The site on this response regulator receiver protein from Thermodesulfobacteriota poses a problem of mixed chemistry. Acidic and basic side chains lie among hydrophobic ones across helices, strands and loops, so a binder must cover nonpolar surface while finding partners for the polar groups it buries. The binder was a nanobody, numbered here sequentially along its chain. All structures and binding effects were predictions from the evaluation of modelled interfaces, and none was measured.

Target sequence: MTIHVLLVDDEVDFVQTLAERLRIRGMTVDTAHDGEHALQIVNDCGASVMVLDLRLPGMDGLEVLRHVRKQCPRMQVIMLTGHGGRKDEDSARVIGAYEYLNKPVDISQLSEVIAAAAEEAALQGAE

Starting nanobody: DVQLQASGGGSVQAGGSLRLSCVASQNISNIYNLGWYRQVPGSQRERVALIQGGIIQYAGSVEGRFTISRDNAKNSIYLQMNNLKPEDSAVYYCRARSGKNYWGQGTQVTVSS

The predicted pose of the binder on its target:
């Protein structure tokens, strides 16, 4: 099974570098740099995993997460952020994020969390 | 590391009830992702009931018959299974996610017609 990931972060160079590293690891990766574009891509529920920055221009990461949980509940969302506080983490977990990670993150750690999230999405999709 | 001990399985006739329990080795009050899954030999493990944040989800085949719950004071997760059907026969596994996924050893449920 090929893992399809949507990376959502407004830092273009970070996203491009991370996408390339994940693709080398065999993943299919789409990218978005703001919440509205991310939700356009999410519309068909094609990705199994979203890696989502908390701080985005316009629609913030928690708002994106809420939309995904309604529209594509099988898609598992991993928060990946540099500047979240405990209240942001608690909110993300209550909304139903699969995991919450702080930058900087080791690529092996992130890849393991993505793989676990994709497995969960598949288990939920079996219905 | 979280250790999970599942119990409460057994044999029951169709229409009967069982309550599964899963006791964690540590406090679960800060664990947001908890669930029950089941597996029949030769098939993939499938979701039965899931607590994910403030949302509870059930497999369509068990909705209205099964109820997942948690008791943080007892570090326990439960699955109340009512109106059991032969199709519900499986090994039932509890799962908790805390940094990674931790699985219980499983408890067998057998429903006879």
């Amino acid at each position: 099974m090929t893992i399809h990931v949507l990376l959502v972060d407004d830092e273009v160079d970070f996203v491009q570098t991370l996408a390339e590293r994940l693709r080398i690891r065999g993943m299919t990766v789409d990218t978005a740099h703001d919440g509205e574009h991310a939700l356009q891509i999410v519309n068909d529920c094609g990705a199994s995993v979203m890696v989502l920055d908390l701080r985005l221009p316009g629609m913030d990461g928690l708002e994106v997460l809420r939309h995904v949980r309604k529209q594509c509940p099988r898609m598992q969302v991993i928060m990946l952020t540099g500047h979240g506080g405990r209240k942001d983490e608690d909110s993300a977990r209550v909304i139903g994020a699969y995991e919450y990670l702080n930058k900087p993150v080791d690529i092996s750690q992130l890849s393991e969390v993505i793989a676990a999230a994709a497995e969960e999405a598949a288990l939920q999709g079996a219905e | 590391d979280v250790q999970l001990q599942a119990s409460g399985g057994g044999s029951v006739q169709a229409g009967g009830s069982l309550r599964l329990s899963c006791v964690a080795s540590q406090n679960i009050s800060n664990i947001y992702n908890l669930g029950w899954y089941r597996q029949v030999p030769g098939s993939q493990r499938e979701r039965v009931a899931l607590i994910q944040g403030g949302i509870i989800q059930y497999a369509g085949s068990v909705e209205g018959r099964f109820t997942i719950s948690r008791d943080n004071a007892k570090n326990s997760i439960y699955l109340q299974m009512n109106n059991l059907k032969p199709e519900d026969s499986a090994v039932y596994y509890c799962r908790a996610r805390s940094g990674k996924n931790y699985w219980g050893q499983g408890t067998q449920v057998t429903v006879s017609s």

The starting design served as the first running best, and each trial was built on and compared with the running best of the time.

Trial 1 changed Gln52 to Lys in CDR2, and the modelled interface deteriorated sharply. The glutamine had hydrogen-bonded to target Gln76 and the backbone of Gly96. Lysine is longer and cannot accept a hydrogen bond, which may explain why no reliable binding mode emerged.

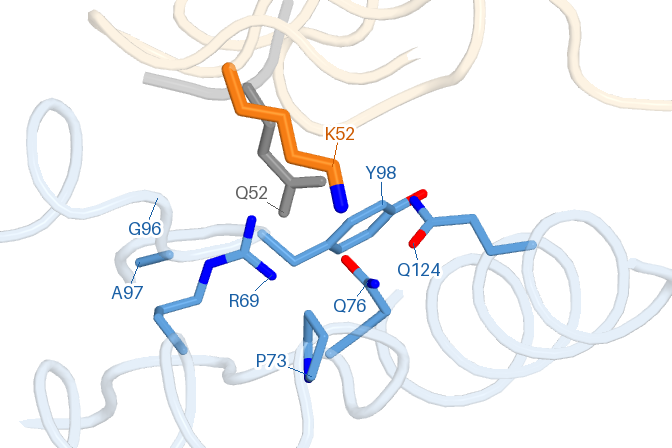
Gln52 to Lys, overlaid on the earlier pose near target Arg69, Gln76 and Gly96, with the old side chain gray, the new one orange and target residues blue. Dashes in these pictures mark polar contacts in a single prediction; the text counts only contacts that most of the models share.

In trial 2, Gly53 to Asn caused a large deterioration. This CDR2 glycine had grazed target Arg93, Val94 and Gly96, whereas the variant could not be placed with confidence. The loop may have lacked room for a side chain.

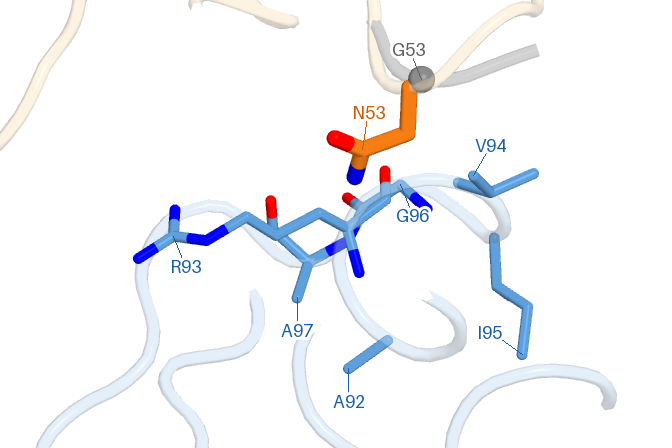
Gly53 to Asn, overlaid on the earlier pose near target Arg93, Val94 and Gly96.

Trial 3 paired Gly54 to Gln with Arg95 to Leu, and the interface deteriorated severely, leaving no dependable pose. Gly54 in CDR2 had made a backbone-to-backbone hydrogen bond with target Val94, and Arg95 in CDR3 a salt bridge with target Glu120. Leucine cannot supply that charge, although the edits could not be judged separately.

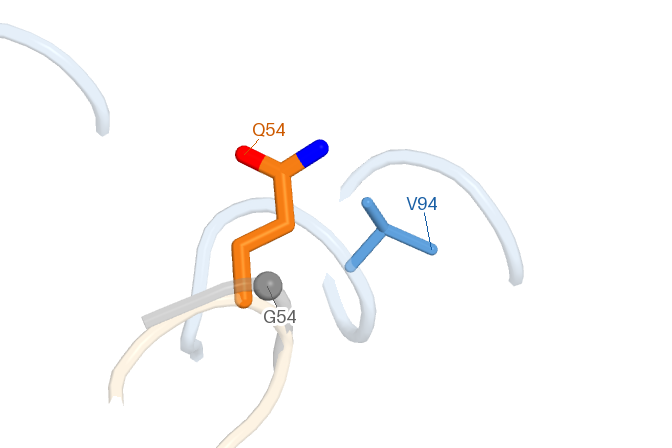
Gly54 to Gln beside target Val94.

Arg97 to Lys and Gly99 to Tyr, both in CDR3, together made the interface much worse in trial 4. Lysine kept the salt bridge to target Glu99 and the packing on Tyr98, hydrogen-bonding now to the latter's backbone. The new tyrosine found no steady partner where glycine had brushed Glu99. The pose shifted, and binder Gly54 and Asn101 lost their hydrogen bonds, so retaining the charge had not been enough.

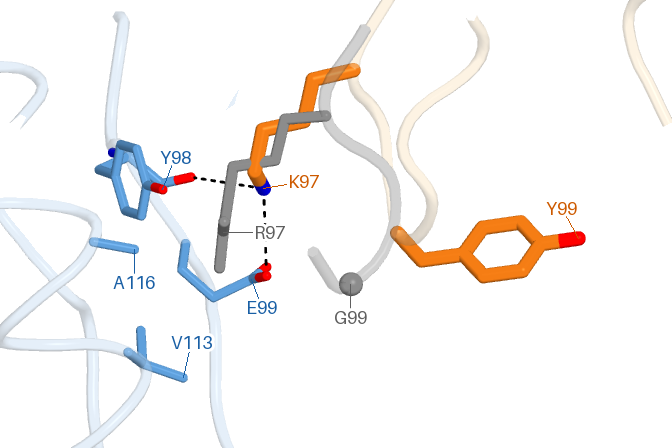
Arg97 to Lys and Gly99 to Tyr near target Tyr98 and Glu99.

With Gln57 to Glu in trial 5, the interface deteriorated. This CDR2 residue had only skimmed target Arg69, Pro73 and Gln124. Glutamate formed a salt bridge with Arg69, and binder Arg47 gained another with target Glu120, so the contacts did not explain the decline.

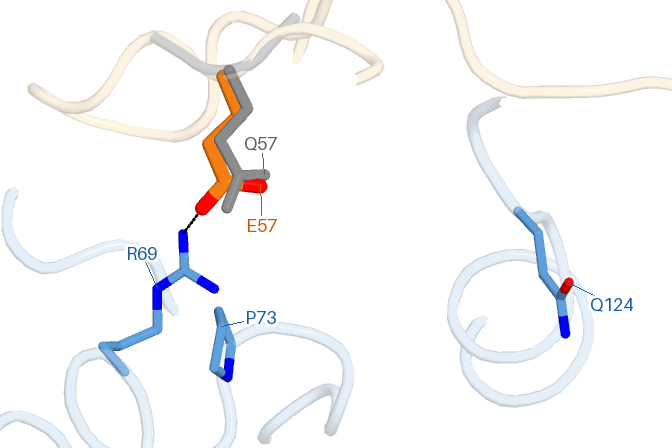
Gln57 to Glu near target Arg69, Pro73 and Gln124.

Trial 6 changed Asn33 to Pro in CDR1, and the interface worsened. Asparagine had hydrogen-bonded to the backbone of target Tyr98, whereas proline, which has no donor, rested against Glu120. In a shifted pose, CDR2 gained contacts with target Arg69 and Pro73, but binder Tyr32 left Val94 and framework Tyr37 lost its hydrogen bond to Glu120.

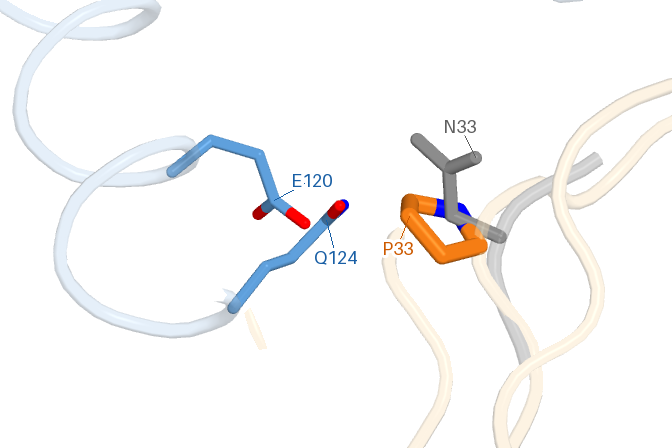
Asn33 to Pro near target Glu120 and Gln124, with the old binder overlaid on the new pose.

Trial 7 combined Gly54 to Tyr with Arg95 to Gln and brought a steep deterioration. No credible pose remained to preserve the contacts with target Val94 and Glu120. As in trial 3, the loss of the arginine's charge was a plausible but unisolated cause.

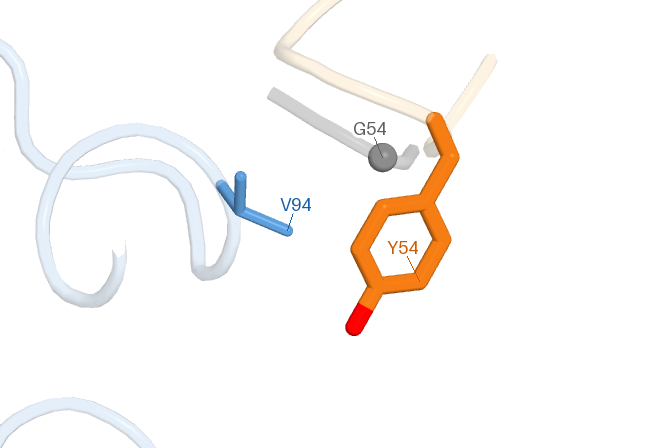
Gly54 to Tyr, overlaid on the earlier pose beside target Val94.

The edit in trial 8, Leu50 to Asp in CDR2, degraded the interface. Leucine had lightly touched target Glu120 and Gln124. Aspartate hydrogen-bonded to Gln124 but brought negative charge close to Glu120, probably at a cost in repulsion. Binder Tyr37 lost its bond to Glu120, and Arg97 its polar contacts with target Tyr98 and Glu99.

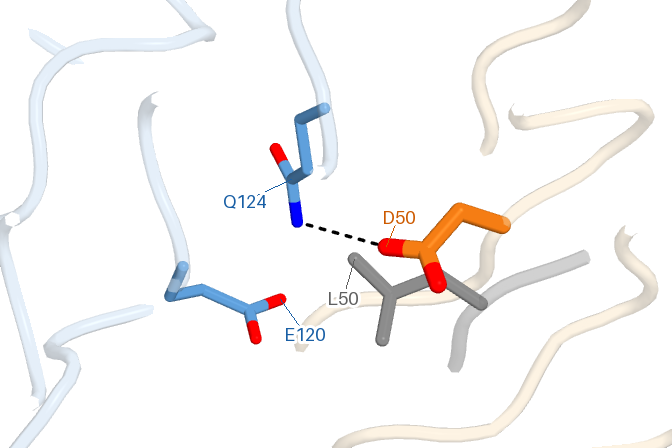
Leu50 to Asp near target Glu120 and Gln124.

In trial 9, Gly53 to Gln made the interface far worse. Like asparagine, glutamine yielded no reliable pose, again suggesting that the close approach to target Arg93, Val94 and Gly96 depended on glycine's small size or backbone freedom.

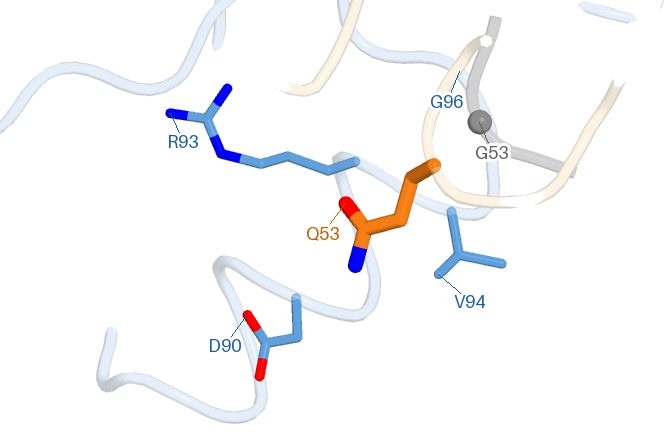
Gly53 to Gln near target Asp90, Arg93, Val94 and Gly96.

Trial 10 changed Ser98 to Leu in CDR3, and the modelled interface improved, making this variant the running best. Neither side chain held a steady contact with the target, but binder Gln52 gained a hydrogen bond to target Arg69. The effect was presumably indirect, perhaps through loop conformation.

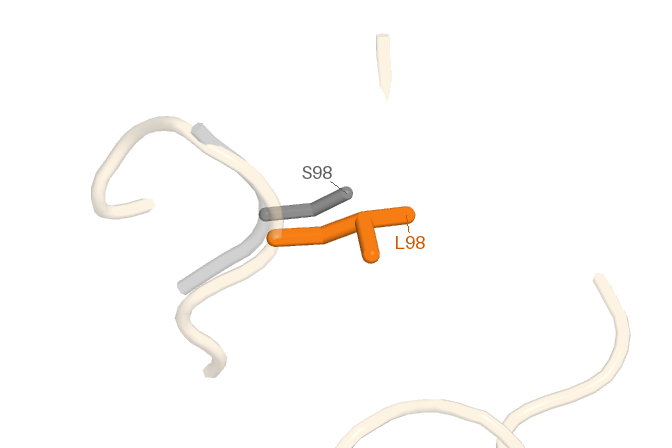
Ser98 to Leu, with no target residue near enough to be drawn.

Leu50 to Val and Gly54 to Tyr improved the interface in trial 11, and both joined Leu98 in the running best. Valine, like leucine, only grazed target Glu120 and Gln124. Tyrosine kept the backbone bond to target Val94 and laid its ring against Val94 and Ile95. Binder Ile55 settled against Arg69, while Gln52 lost its packing there and its contacts with Gly96. The added hydrophobic cover was a plausible benefit, though neither edit was tested alone. Tyrosine's fit here also cast suspicion on the Arg95 edit in trial 7, albeit in a different background.

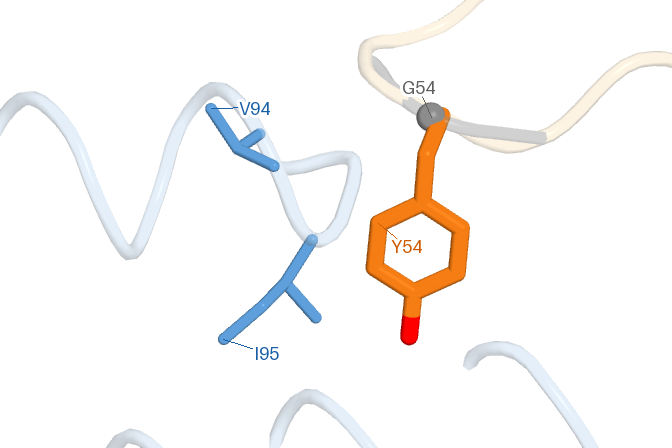
Gly54 to Tyr beside target Val94 and Ile95.

Trial 12 applied Gln57 to Glu to this new background, and the interface deteriorated greatly. This time glutamate made no salt bridge and merely skimmed the same neighbours as glutamine. Binder Gln52 gained a hydrogen bond to target Gln124 and Ile55 lost its packing on Arg69, changes that hardly explained so large a decline.

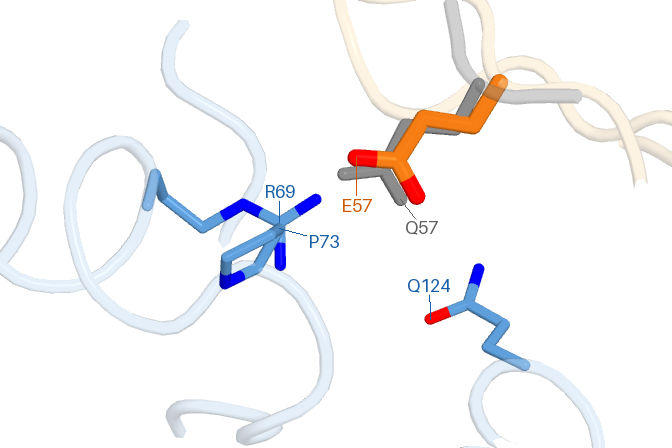
Gln57 to Glu near target Arg69, Pro73 and Gln124.

In trial 13, Val50 to Ala with Gln57 to Tyr produced a large deterioration. Both positions lost their light contact with the target. New interactions, from binder Asn33 to the target Ala97 backbone and from Arg47 to Glu120, evidently did not compensate, and neither edit could be singled out.

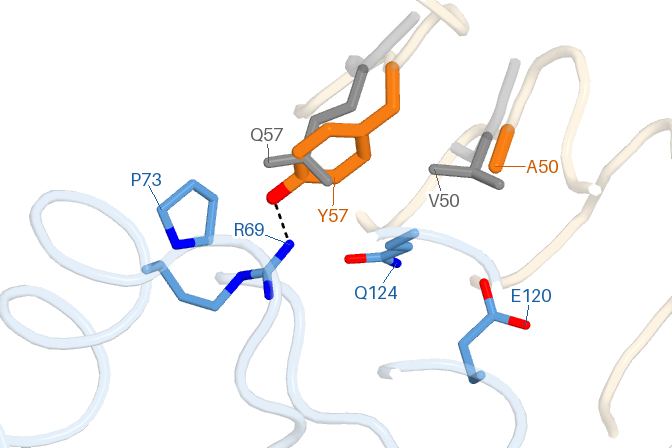
Val50 to Ala and Gln57 to Tyr near target Arg69, Pro73, Glu120 and Gln124.

Arg97 to Tyr, in trial 14, left the interface much worse. The ring packed against target Tyr98 and Ala116, but the arginine's hydrogen bond to Tyr98 and salt bridge to Glu99 disappeared. Despite some gains elsewhere, binder Tyr32 lost its packing on target Val94 and Tyr54 its backbone bond. Packing alone seemed a poor substitute for arginine's combination of charge, hydrogen bonding and packing.

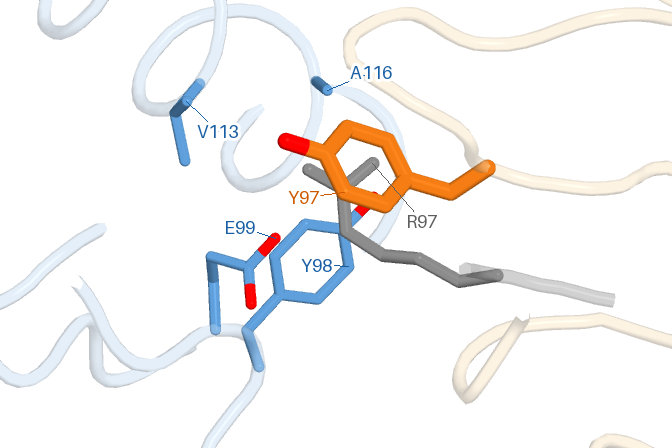
Arg97 to Tyr near target Tyr98, Glu99 and Ala116.

Trial 15 changed Gln57 to Met, and the interface deteriorated. Methionine turned a glancing contact with target Pro73 into packing, and binder Gln52 gained hydrogen bonds to Gly96 and Gln124. These additions offered no explanation for the outcome.

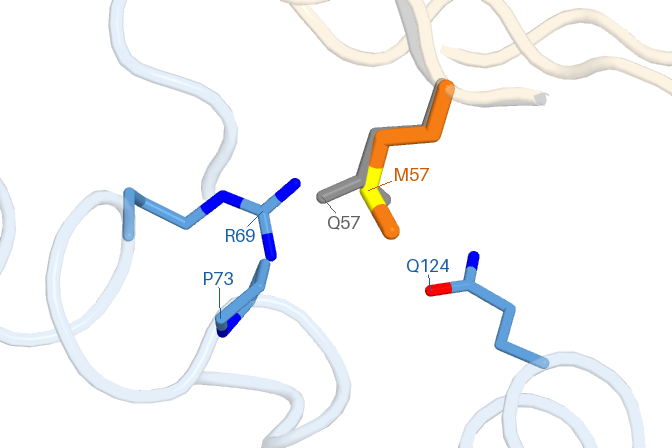
Gln57 to Met near target Arg69, Pro73 and Gln124.

The interface worsened with Asn33 to Met in trial 16. Asparagine by then only brushed target Tyr98, whereas methionine packed against Tyr98 and Glu120. Binder Asn101 lost its hydrogen bond to Tyr98, and Gln52 rearranged its contacts with Arg69. The longer, nonpolar side chain may have disturbed the surrounding polar network.

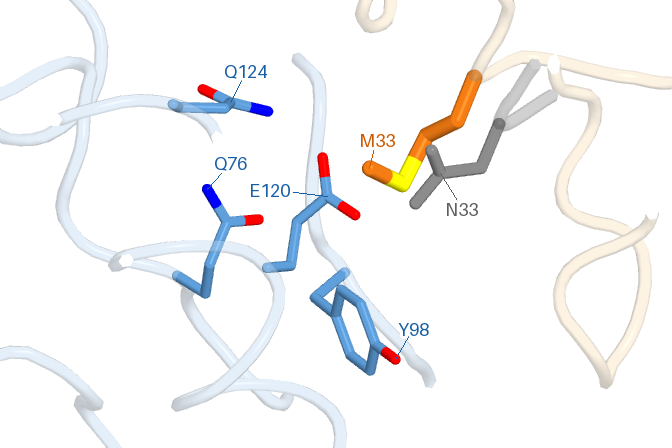
Asn33 to Met near target Tyr98 and Glu120.

In trial 17, Asn33 to Tyr caused a severe deterioration, with no trustworthy pose. The space beside target Tyr98 may have been too confined for a ring, consistent with a preference for a small polar residue.

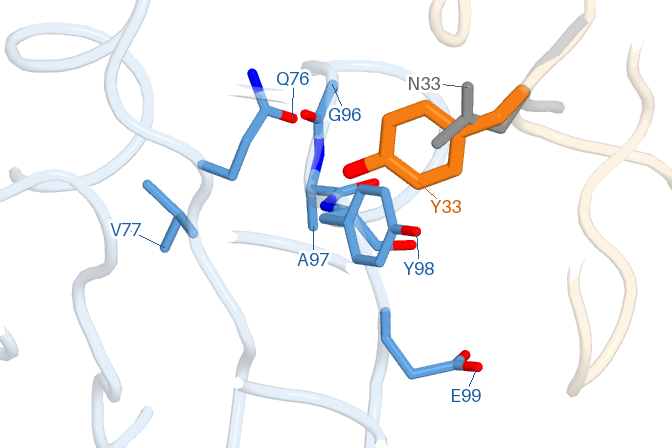
Asn33 to Tyr, overlaid on the earlier pose near target Gln76, Tyr98 and Glu99.

Trial 18 changed Gly99 to Thr, and the interface deteriorated sharply. Glycine had made only faint contact with target Glu99, yet the variant found no settled binding mode. Together with trial 4, this suggested that CDR3 needed glycine's flexibility here.

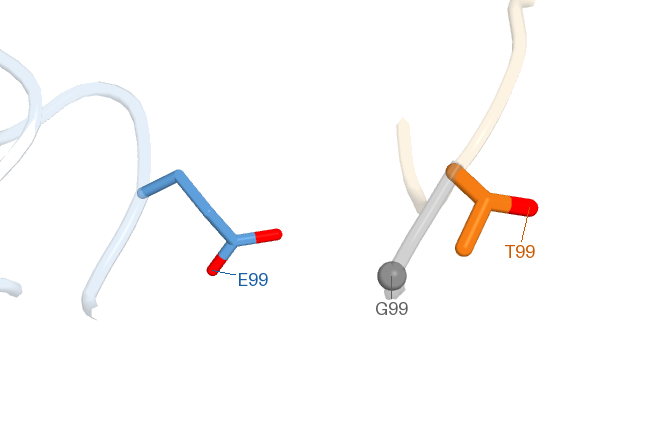
Gly99 to Thr beside target Glu99.

The best design overall was that of trial 11, carrying Leu50 to Val, Gly54 to Tyr and Ser98 to Leu. Its modelled interface improved on the start and was predicted with moderate confidence.

Final nanobody: DVQLQASGGGSVQAGGSLRLSCVASQNISNIYNLGWYRQVPGSQRERVAVIQGYIIQYAGSVEGRFTISRDNAKNSIYLQMNNLKPEDSAVYYCRARLGKNYWGQGTQVTVSS

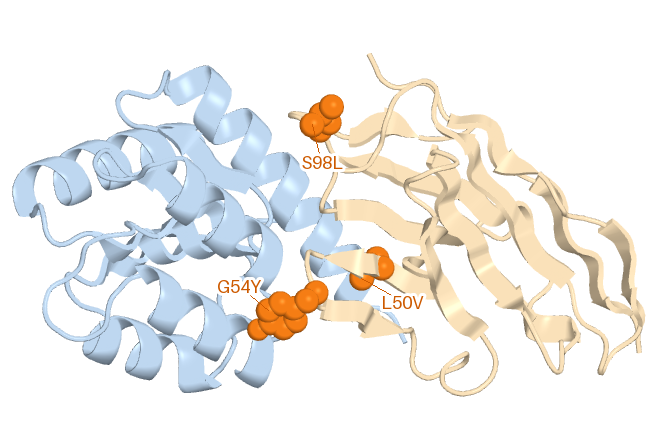
The final complex, with the target pale blue, the binder pale orange and the side chains that differ from the start as orange spheres.

The predictions favored a binder that met target Glu120 and Glu99 with arginines at positions 95 and 97. Binder Tyr37 also hydrogen-bonded to Glu120, and Arg97 and Asn101 to target Tyr98. Binder Tyr32 and Tyr54 gave aromatic cover to the target helix spanning Arg93 to Ile95, while Gln52 bonded to target Arg69 and Gln76, Ile55 packed on Arg69, and framework Arg47 lay against Leu123 and Gln124. Around these contacts, the models preferred glycine at binder positions 53 and 99, asparagine at 33, glutamine at 57, a medium-sized nonpolar residue at 50 and leucine at 98. They disfavored negative charge beside Glu120, lysine at 52 and every variant that replaced Arg95 or Arg97, and an extra salt bridge or packing contact did not by itself ensure a better predicted interface.